Researcher: The target is an amidase domain-containing protein: MRYERRQDAAYRAGQLAVTNLQAALALAGLVLPSLSNDGPVGCRGLVRLGGCSTDLANRLAEVIAAGAHALQDR

The starting nanobody is: QVQLVESGGGLVQAGGSLRLSCAASGSIDSIKVMGWYRQAPGKQREVVATSIGATTTHYADSVKGRFTISRDNDKNTVDLQMNNLKPEDTADYYCRAIVVNRYNEVLDYWGQGTQVTVSS

Predicted starting complex, target first:
């Protein structure tokens, strides 16, 4: 029972992470077409980001860098 | 297609409260982001609050602690509760929705806006 609850929680954490990441990407005008919840794995969540174009990877890098700079300026 | 209709704007005294509502219709299950933006006269449109995915919210620093964004999945609405209103909150308020369709296209939808005037 405790093991099953931990696996269920790990699965739901993966679903939540995928949902939140998809939405954040969409806010930036981006889509990861192969993003998926691959968990649970040993009662831990696992998200697969999947393959993407080089253009998308570079655009994602720009967004991450901008966000990181903004957090440092707080 | 998504249609957005705002309501709840009006004239209110400083320190008062208003609740804005945005009703979404159409292809609403593909909406990934809903949010509120505002534009004061002579200024650029700015983000007020966004609801991102299932659990993430973001607020402009100027409204943190005073404004709360919430979704109602049964009514397909996103609301903005605005408390302790200040004259600087006077603006046109716009609802925004961002959709990812089945073709992985990112589509952007805006409401027509609702005016909030905060008198001193």

Modeller: All structures and effects on binding here are computed predictions, not measurements.

Researcher: Numbering sequentially along each chain, the first design makes the binder mutations Ile52Leu in CDR2 and Ile98Arg in CDR3. Ile52 rests on target Ala23, Ala24 and Leu27, and Ile98 on target Ala26 and Leu27. What happens?

Modeller: The pair is predicted to destabilize the complex greatly. No reliable pose emerges, but a charged arginine probably suits this nonpolar helix face poorly, and leucine's different branching may also matter.

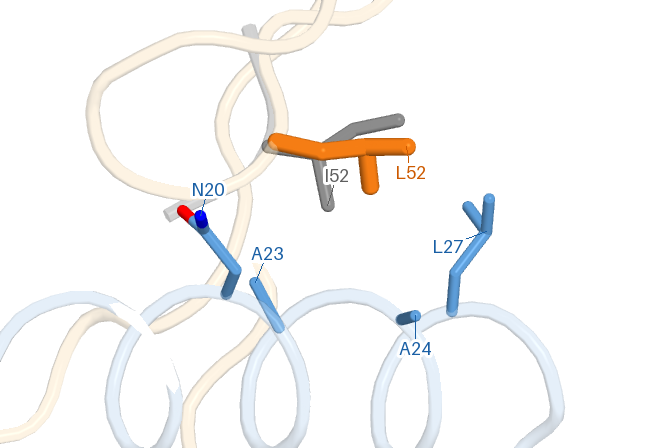
Ile52Leu beside target Asn20, Ala23, Ala24 and Leu27, with the old side chain gray, the new one orange and target residues blue. Only one of the repeated predictions is pictured each time, with dashes for its possible hydrogen bonds; the text counts only contacts that most of the models share.

Researcher: What about Ile98Thr with Val106Tyr, both in CDR3? Ile98 covers target Ala26 and Leu27, while Val106 meets Gly29 in a target loop.

Modeller: This ranks far lower than the start, which remains the running best. The binder's placement is uncertain. Threonine may give up hydrophobic contact, or tyrosine may crowd the loop.

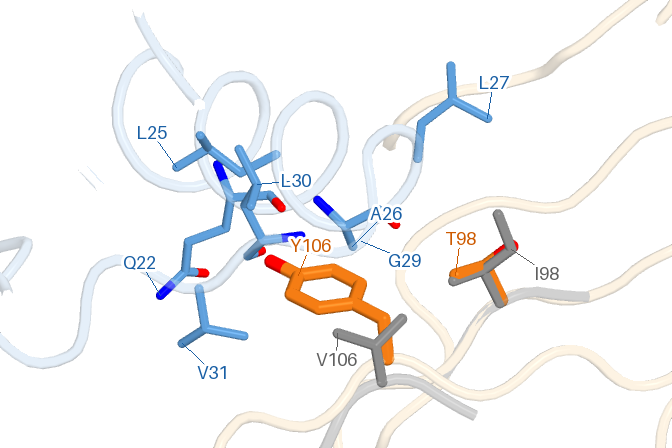
Val106Tyr and Ile98Thr laid onto the earlier pose, near target Ala26, Leu27 and Gly29.

Researcher: Next come Lys32Gln in CDR1 and Val106Ile. Lys32 lies against target Ala23 and Ala26, and Val106 against target Gly29.

Modeller: Together they are predicted to improve binding, and both are kept. Gln32 meets target Gln22 and Ala23, while Ile106 spans target Gly29, Leu30 and Val31. Elsewhere, binder framework Asp61 gains a salt bridge to target Arg74, and binder Val100 loses its packing against target Val31. Wider coverage of the loop plausibly helps, though either mutation could contribute.

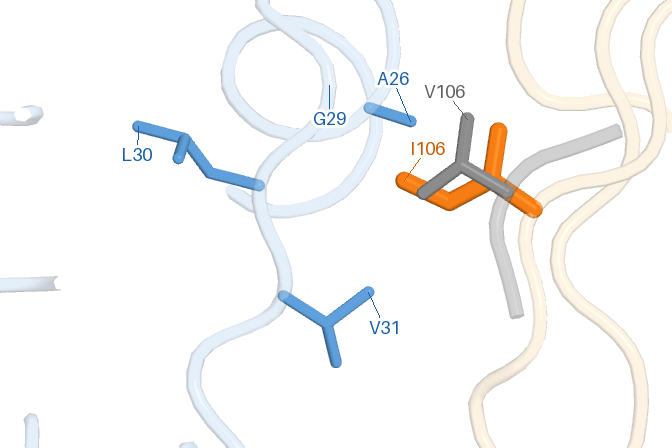
Val106Ile with target Ala26, Gly29, Leu30 and Val31.

Researcher: And His58Phe with Val100Leu? His58 in CDR2 has no lasting target contact, and Val100 in CDR3 now only grazes target Gln22, Ala26 and Val31.

Modeller: The design ranks higher and becomes the running best. Leu100 settles against target Gln22, while binder Gln32 gains a hydrogen bond to that residue and contact with target Ala26. Leucine's longer reach may help organize this patch. Phe58 still makes no steady contact, so the contacts cannot explain any part it plays.

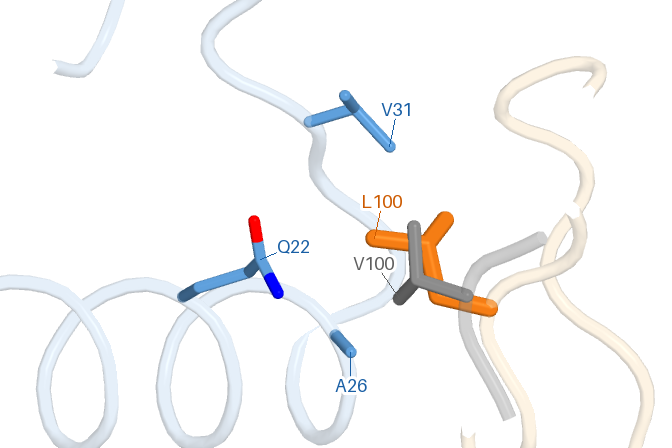
Val100Leu with target Gln22, Ala26 and Val31.

Researcher: How do Gln32Lys and Asn104Met fare? Gln32 hydrogen-bonds to target Gln22 and touches Ala23 and Ala26 on the same helix. Asn104 in CDR3 touches target Val31.

Modeller: They are predicted to diminish binding and are dropped. Lys32 keeps the hydrogen bond but packs only against target Ala23, while Met104 stays on target Val31. Reduced packing at position 32 is a plausible cause, although methionine could share responsibility.

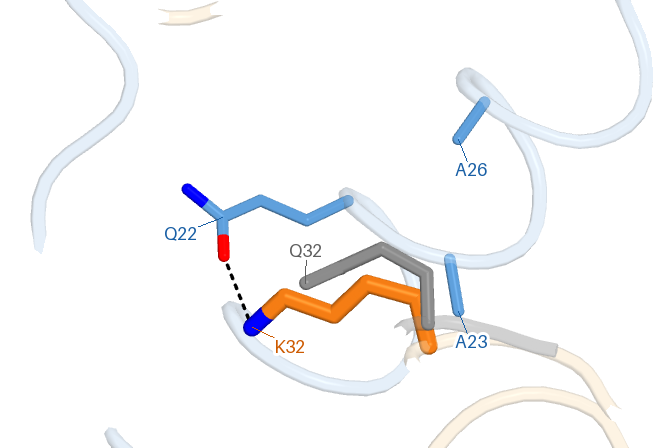
Gln32Lys with target Gln22, Ala23 and Ala26.

Researcher: Take Gln32Trp with Ile52Tyr. Gln32 sits on target Gln22, Ala23 and Ala26, and Ile52 on target Ala23, Ala24 and Leu27.

Modeller: Predicted binding is severely impaired, and no dependable pose remains. The target's small alanines probably bring the binder close to the helix, leaving little room for large rings.

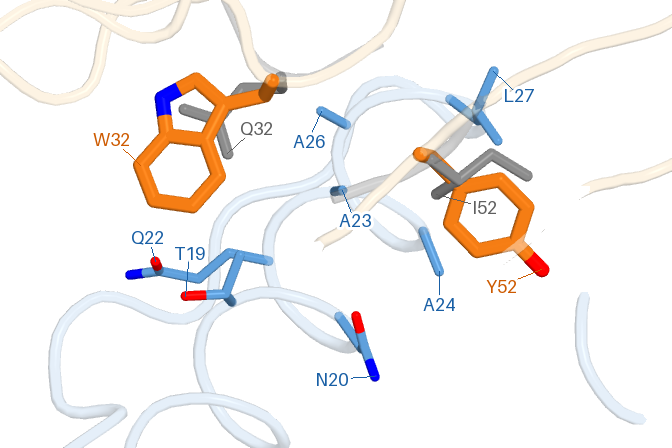
Ile52Tyr and Gln32Trp near target Gln22, Ala23, Ala24, Ala26 and Leu27.

Researcher: What if Gln32Lys comes with Leu100Thr? Both existing side chains lean on target Gln22, and Gln32 also hydrogen-bonds to it.

Modeller: That ranks far lower than the running best. Lys32 again retains the hydrogen bond and contact with target Ala23, but Thr100 merely brushes target Ala26. Neither now packs against target Gln22, which suggests that the hydrogen bond alone is not enough.

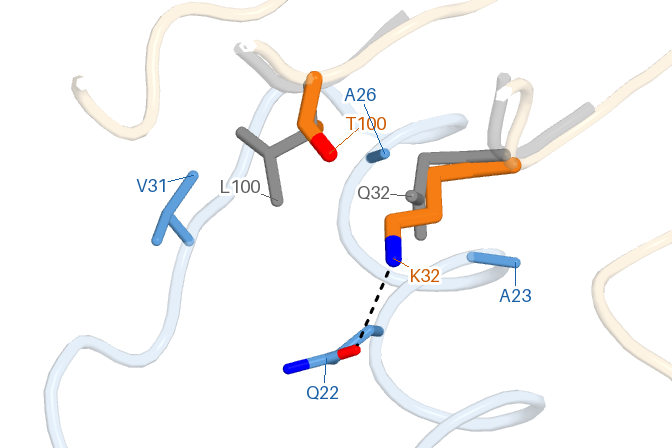
Gln32Lys and Leu100Thr with target Gln22, Ala23, Ala26 and Val31.

Researcher: Another design pairs Gln32Leu with Ile106Asn. It replaces the hydrogen-bond partner of target Gln22 and the side chain covering target Gly29, Leu30 and Val31.

Modeller: It is predicted to destabilize the complex. Leu32 touches target Gln22 and Ala23, but its side chain cannot hydrogen-bond, and binder Leu100 loses its contact with target Gln22. Asn106 meets target Ala26 and hydrogen-bonds to the backbone of target Leu30, apparently too little to offset the losses on helix and loop.

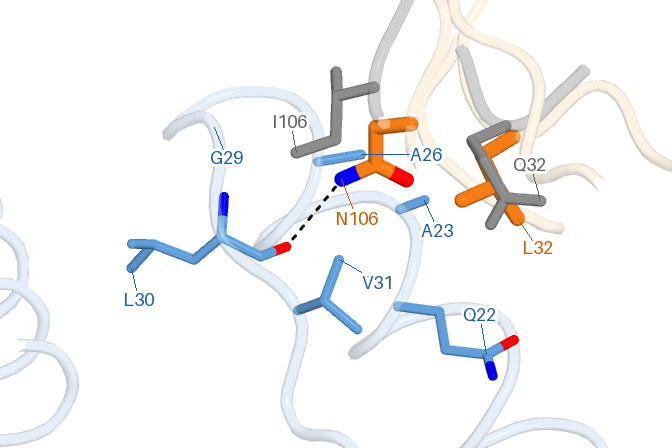
Ile106Asn and Gln32Leu near target Gln22, Ala23, Ala26 and Leu30.

Researcher: What about Ile52Val and Gly53Arg in CDR2? Ile52 contacts target Ala23, Ala24 and Leu27, while Gly53 skims target Thr19, Asn20 and Ala23.

Modeller: The design ranks far lower, with no trustworthy placement. Valine may underfill the nonpolar patch, and arginine may not fit where glycine lies so near the helix.

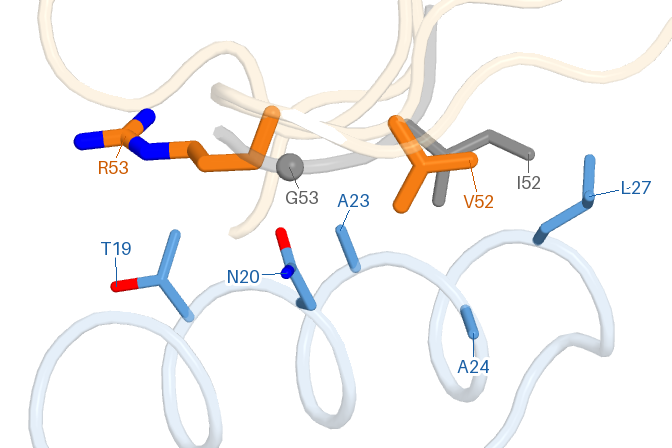
Ile52Val and Gly53Arg with target Thr19, Asn20, Ala23, Ala24 and Leu27.

Researcher: Now consider Thr55Lys with Ile106Asn. Thr55 in CDR2 touches target Leu16 and hydrogen-bonds to target Asn20 through both backbone and side chain. Ile106 lies along the target loop from Gly29 to Val31.

Modeller: These mutations are predicted to diminish binding sharply, and the new contacts cannot be assigned. Lysine may disrupt the short-range polar pairing while asparagine removes hydrophobic cover from the loop.

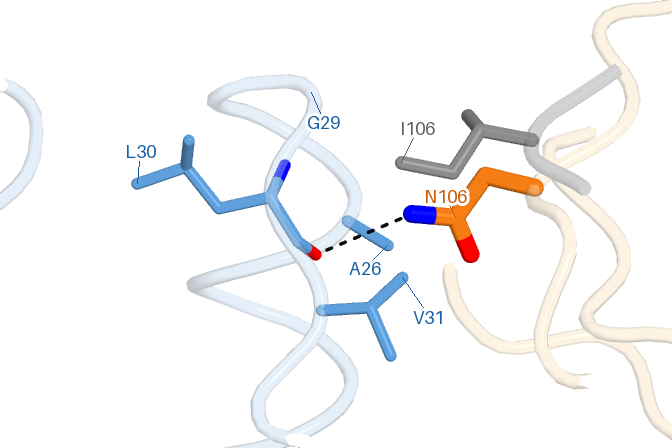
Ile106Asn with target Ala26, Gly29, Leu30 and Val31.

Researcher: And Thr55Asp with Leu100Phe? Thr55 engages target Leu16 and Asn20, and Leu100 rests on target Gln22.

Modeller: The complex is predicted to be strongly destabilized. Asp55 keeps contact with target Leu16 and a hydrogen bond to target Asn20, but loses the backbone bond. Phe100 reaches target Gln22, Ala26 and Val31, so broader contact is no guarantee of a better design. The lost bond, the added charge or the ring's bulk could be responsible.

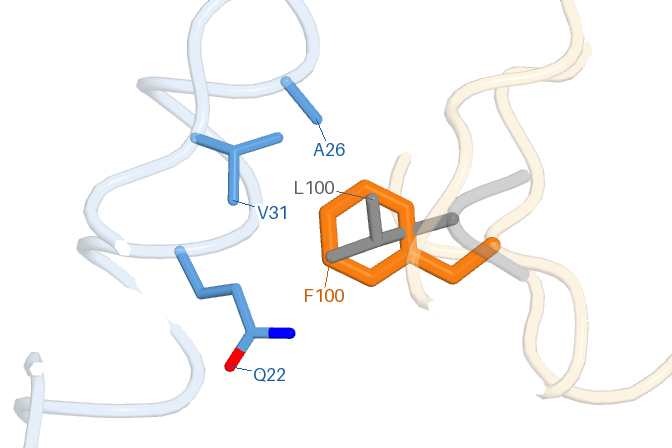
Leu100Phe with target Gln22, Ala26 and Val31.

Researcher: How about Thr56Ile and Val99Thr? Thr56 in CDR2 just grazes target Asn20, and Val99 in CDR3 has no persistent target contact.

Modeller: The pair is predicted to boost binding, giving a new running best. Ile56 packs against target Asn20, perhaps shielding the neighboring hydrogen bonds from water. Thr99 makes no steady contact either, so any contribution from it is unexplained.

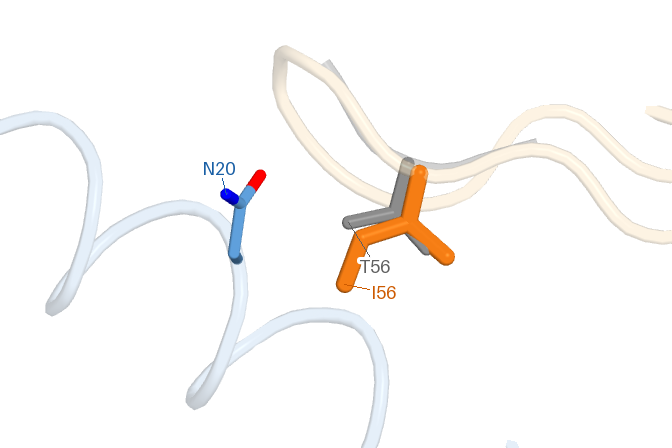
Thr56Ile with target Asn20.

Researcher: Next are Gln32Phe and Ile98Leu. Gln32 hydrogen-bonds to target Gln22 and touches target Ala23 and Ala26, while Ile98 covers target Ala26 and Leu27.

Modeller: This design ranks lower and is not kept. Phe32 lies on target Gln22 and Ala23 without the hydrogen bond, and Leu98 holds only target Leu27. Both lose target Ala26, which together with the missing bond may explain the drop.

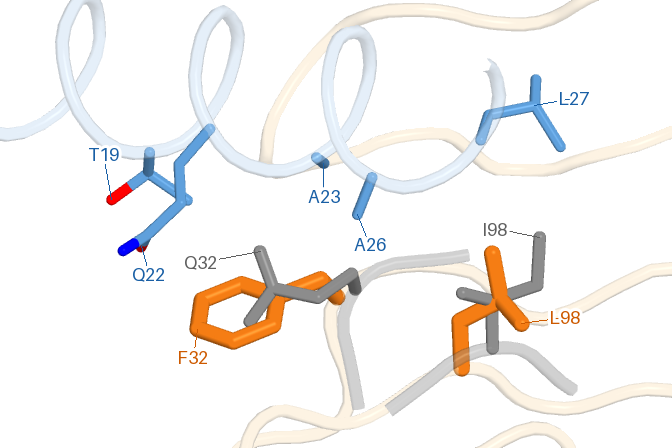
Gln32Phe and Ile98Leu near target Gln22, Ala23, Ala26 and Leu27.

Researcher: What do Ile56Pro and Leu100Ile do? Ile56 sits against target Asn20, and Leu100 against target Gln22.

Modeller: They are predicted to impair binding greatly. Pro56 still touches target Asn20, and Ile100 meets target Gln22 and Ala26, so the contacts do not explain it. Proline might strain the CDR2 backbone.

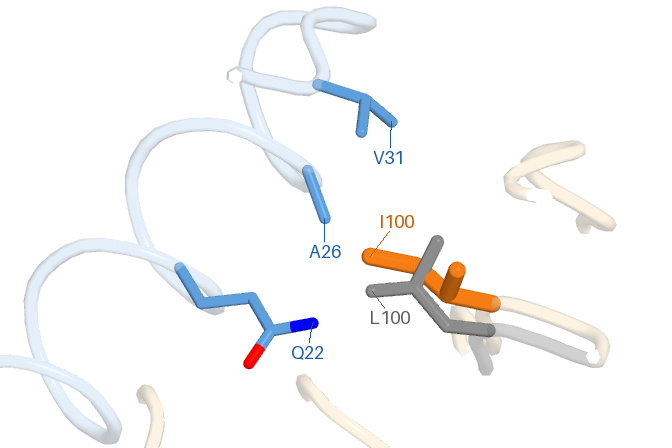
Leu100Ile with target Gln22, Ala26 and Val31.

Researcher: Consider Val33Phe with Gly53Tyr. Val33 in CDR1 rests on target Ala23 and Leu27, and Gly53 lightly brushes target Thr19, Asn20 and Ala23.

Modeller: The result ranks far lower and has no well-defined pose. Both positions lie close to the helix, so either aromatic ring could push the binder away.

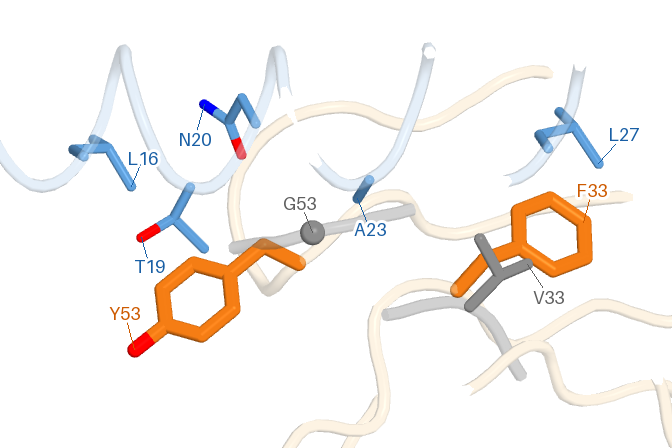
Gly53Tyr and Val33Phe with target Leu16, Thr19, Asn20, Ala23 and Leu27.

Researcher: What of Ile56Thr and Ile106Val, which restore the starting residues? Ile56 contacts target Asn20, and Ile106 at this stage covers target Ala26, Gly29, Leu30 and Val31.

Modeller: Reverting them is predicted to diminish binding. Thr56 scarcely reaches target Asn20, and Val106 retains only target Ala26. This supports a role for the larger isoleucines, without separating their contributions.

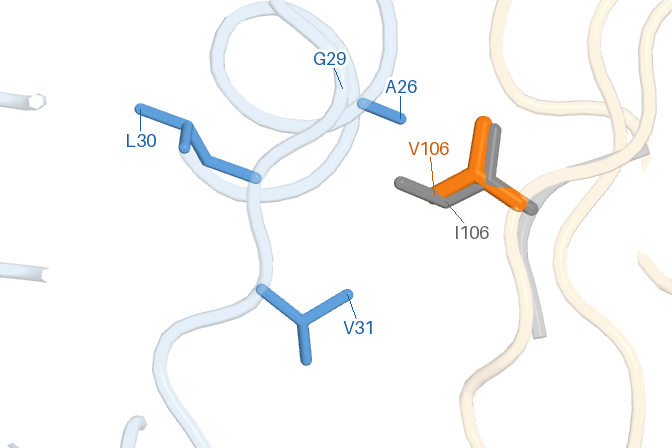
Ile106Val with target Ala26, Gly29, Leu30 and Val31.

Researcher: And Ile52Leu with Ile56Gln? Ile52 spans target Ala23, Ala24 and Leu27, while Ile56 lies on target Asn20.

Modeller: That design ranks far lower. Gln56 still meets target Asn20, but Leu52 keeps only target Ala24. Leucine is as large as isoleucine, so the shape at position 52 probably matters, though glutamine may add to the cost.

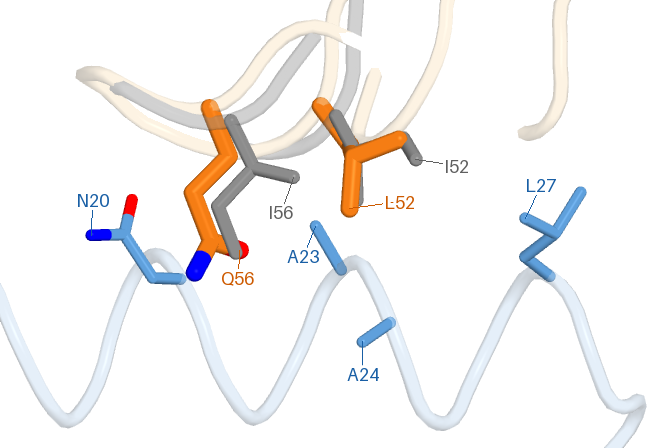
Ile52Leu and Ile56Gln with target Asn20, Ala23, Ala24 and Leu27.

Researcher: How does Ile56Pro fare with Ile98Ala? Ile56 touches target Asn20, and Ile98 target Ala26 and Leu27.

Modeller: The pair is predicted to destabilize the complex severely, leaving the pose unresolved. Alanine is probably too short to cover the nonpolar patch, and proline may again distort CDR2.

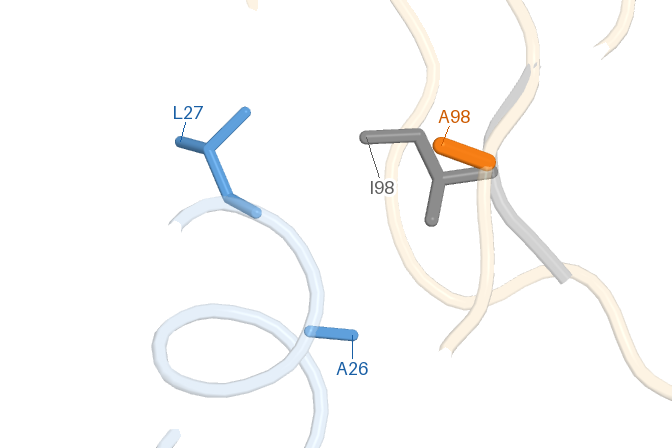
Ile98Ala laid onto the earlier pose, with target Ala26 and Leu27.

Researcher: Which design is best overall?

Modeller: The one carrying Lys32Gln, Thr56Ile, His58Phe, Val99Thr, Val100Leu and Val106Ile. It ranks far higher than the start and has a confidently predicted interface. Its sequence is: QVQLVESGGGLVQAGGSLRLSCAASGSIDSIQVMGWYRQAPGKQREVVATSIGATITFYADSVKGRFTISRDNDKNTVDLQMNNLKPEDTADYYCRAITLNRYNEILDYWGQGTQVTVSS

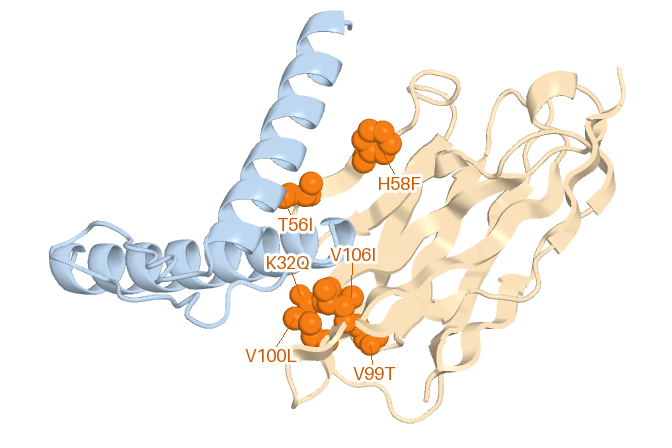
The whole final complex, with the target pale blue, the binder pale orange and side chains that differ from the start as orange spheres.

Researcher: What does this target want from a binder?

Modeller: The predictions favor compact, branched hydrophobic side chains, binder Val33, Ile52 and Ile98, on the target helix face formed by Ala23, Ala24, Ala26 and Leu27. On either side, they favor hydrogen bonds with nonpolar packing alongside. Target Asn20 pairs with binder Thr55 and the backbone of binder Ala54, flanked by binder Ile56. Target Gln22 pairs with binder Gln32, flanked by binder Leu100. Binder Ile106 covers the target loop from Gly29 to Val31, binder Asn104 adds contact at its end, and binder Asp61 forms a salt bridge with target Arg74, although binder Lys64 puts a like charge near that arginine.

Because the mutations come in pairs, individual preferences are inferences. The predictions favor keeping binder Gly53 and avoiding aromatic rings at 32, 33 and 52, charge at 55 and 98, proline at 56, and small polar residues at 100 and 106. Even leucine in place of isoleucine at 52 or 98 appears only in designs that rank lower, so shape seems to count as well as hydrophobicity.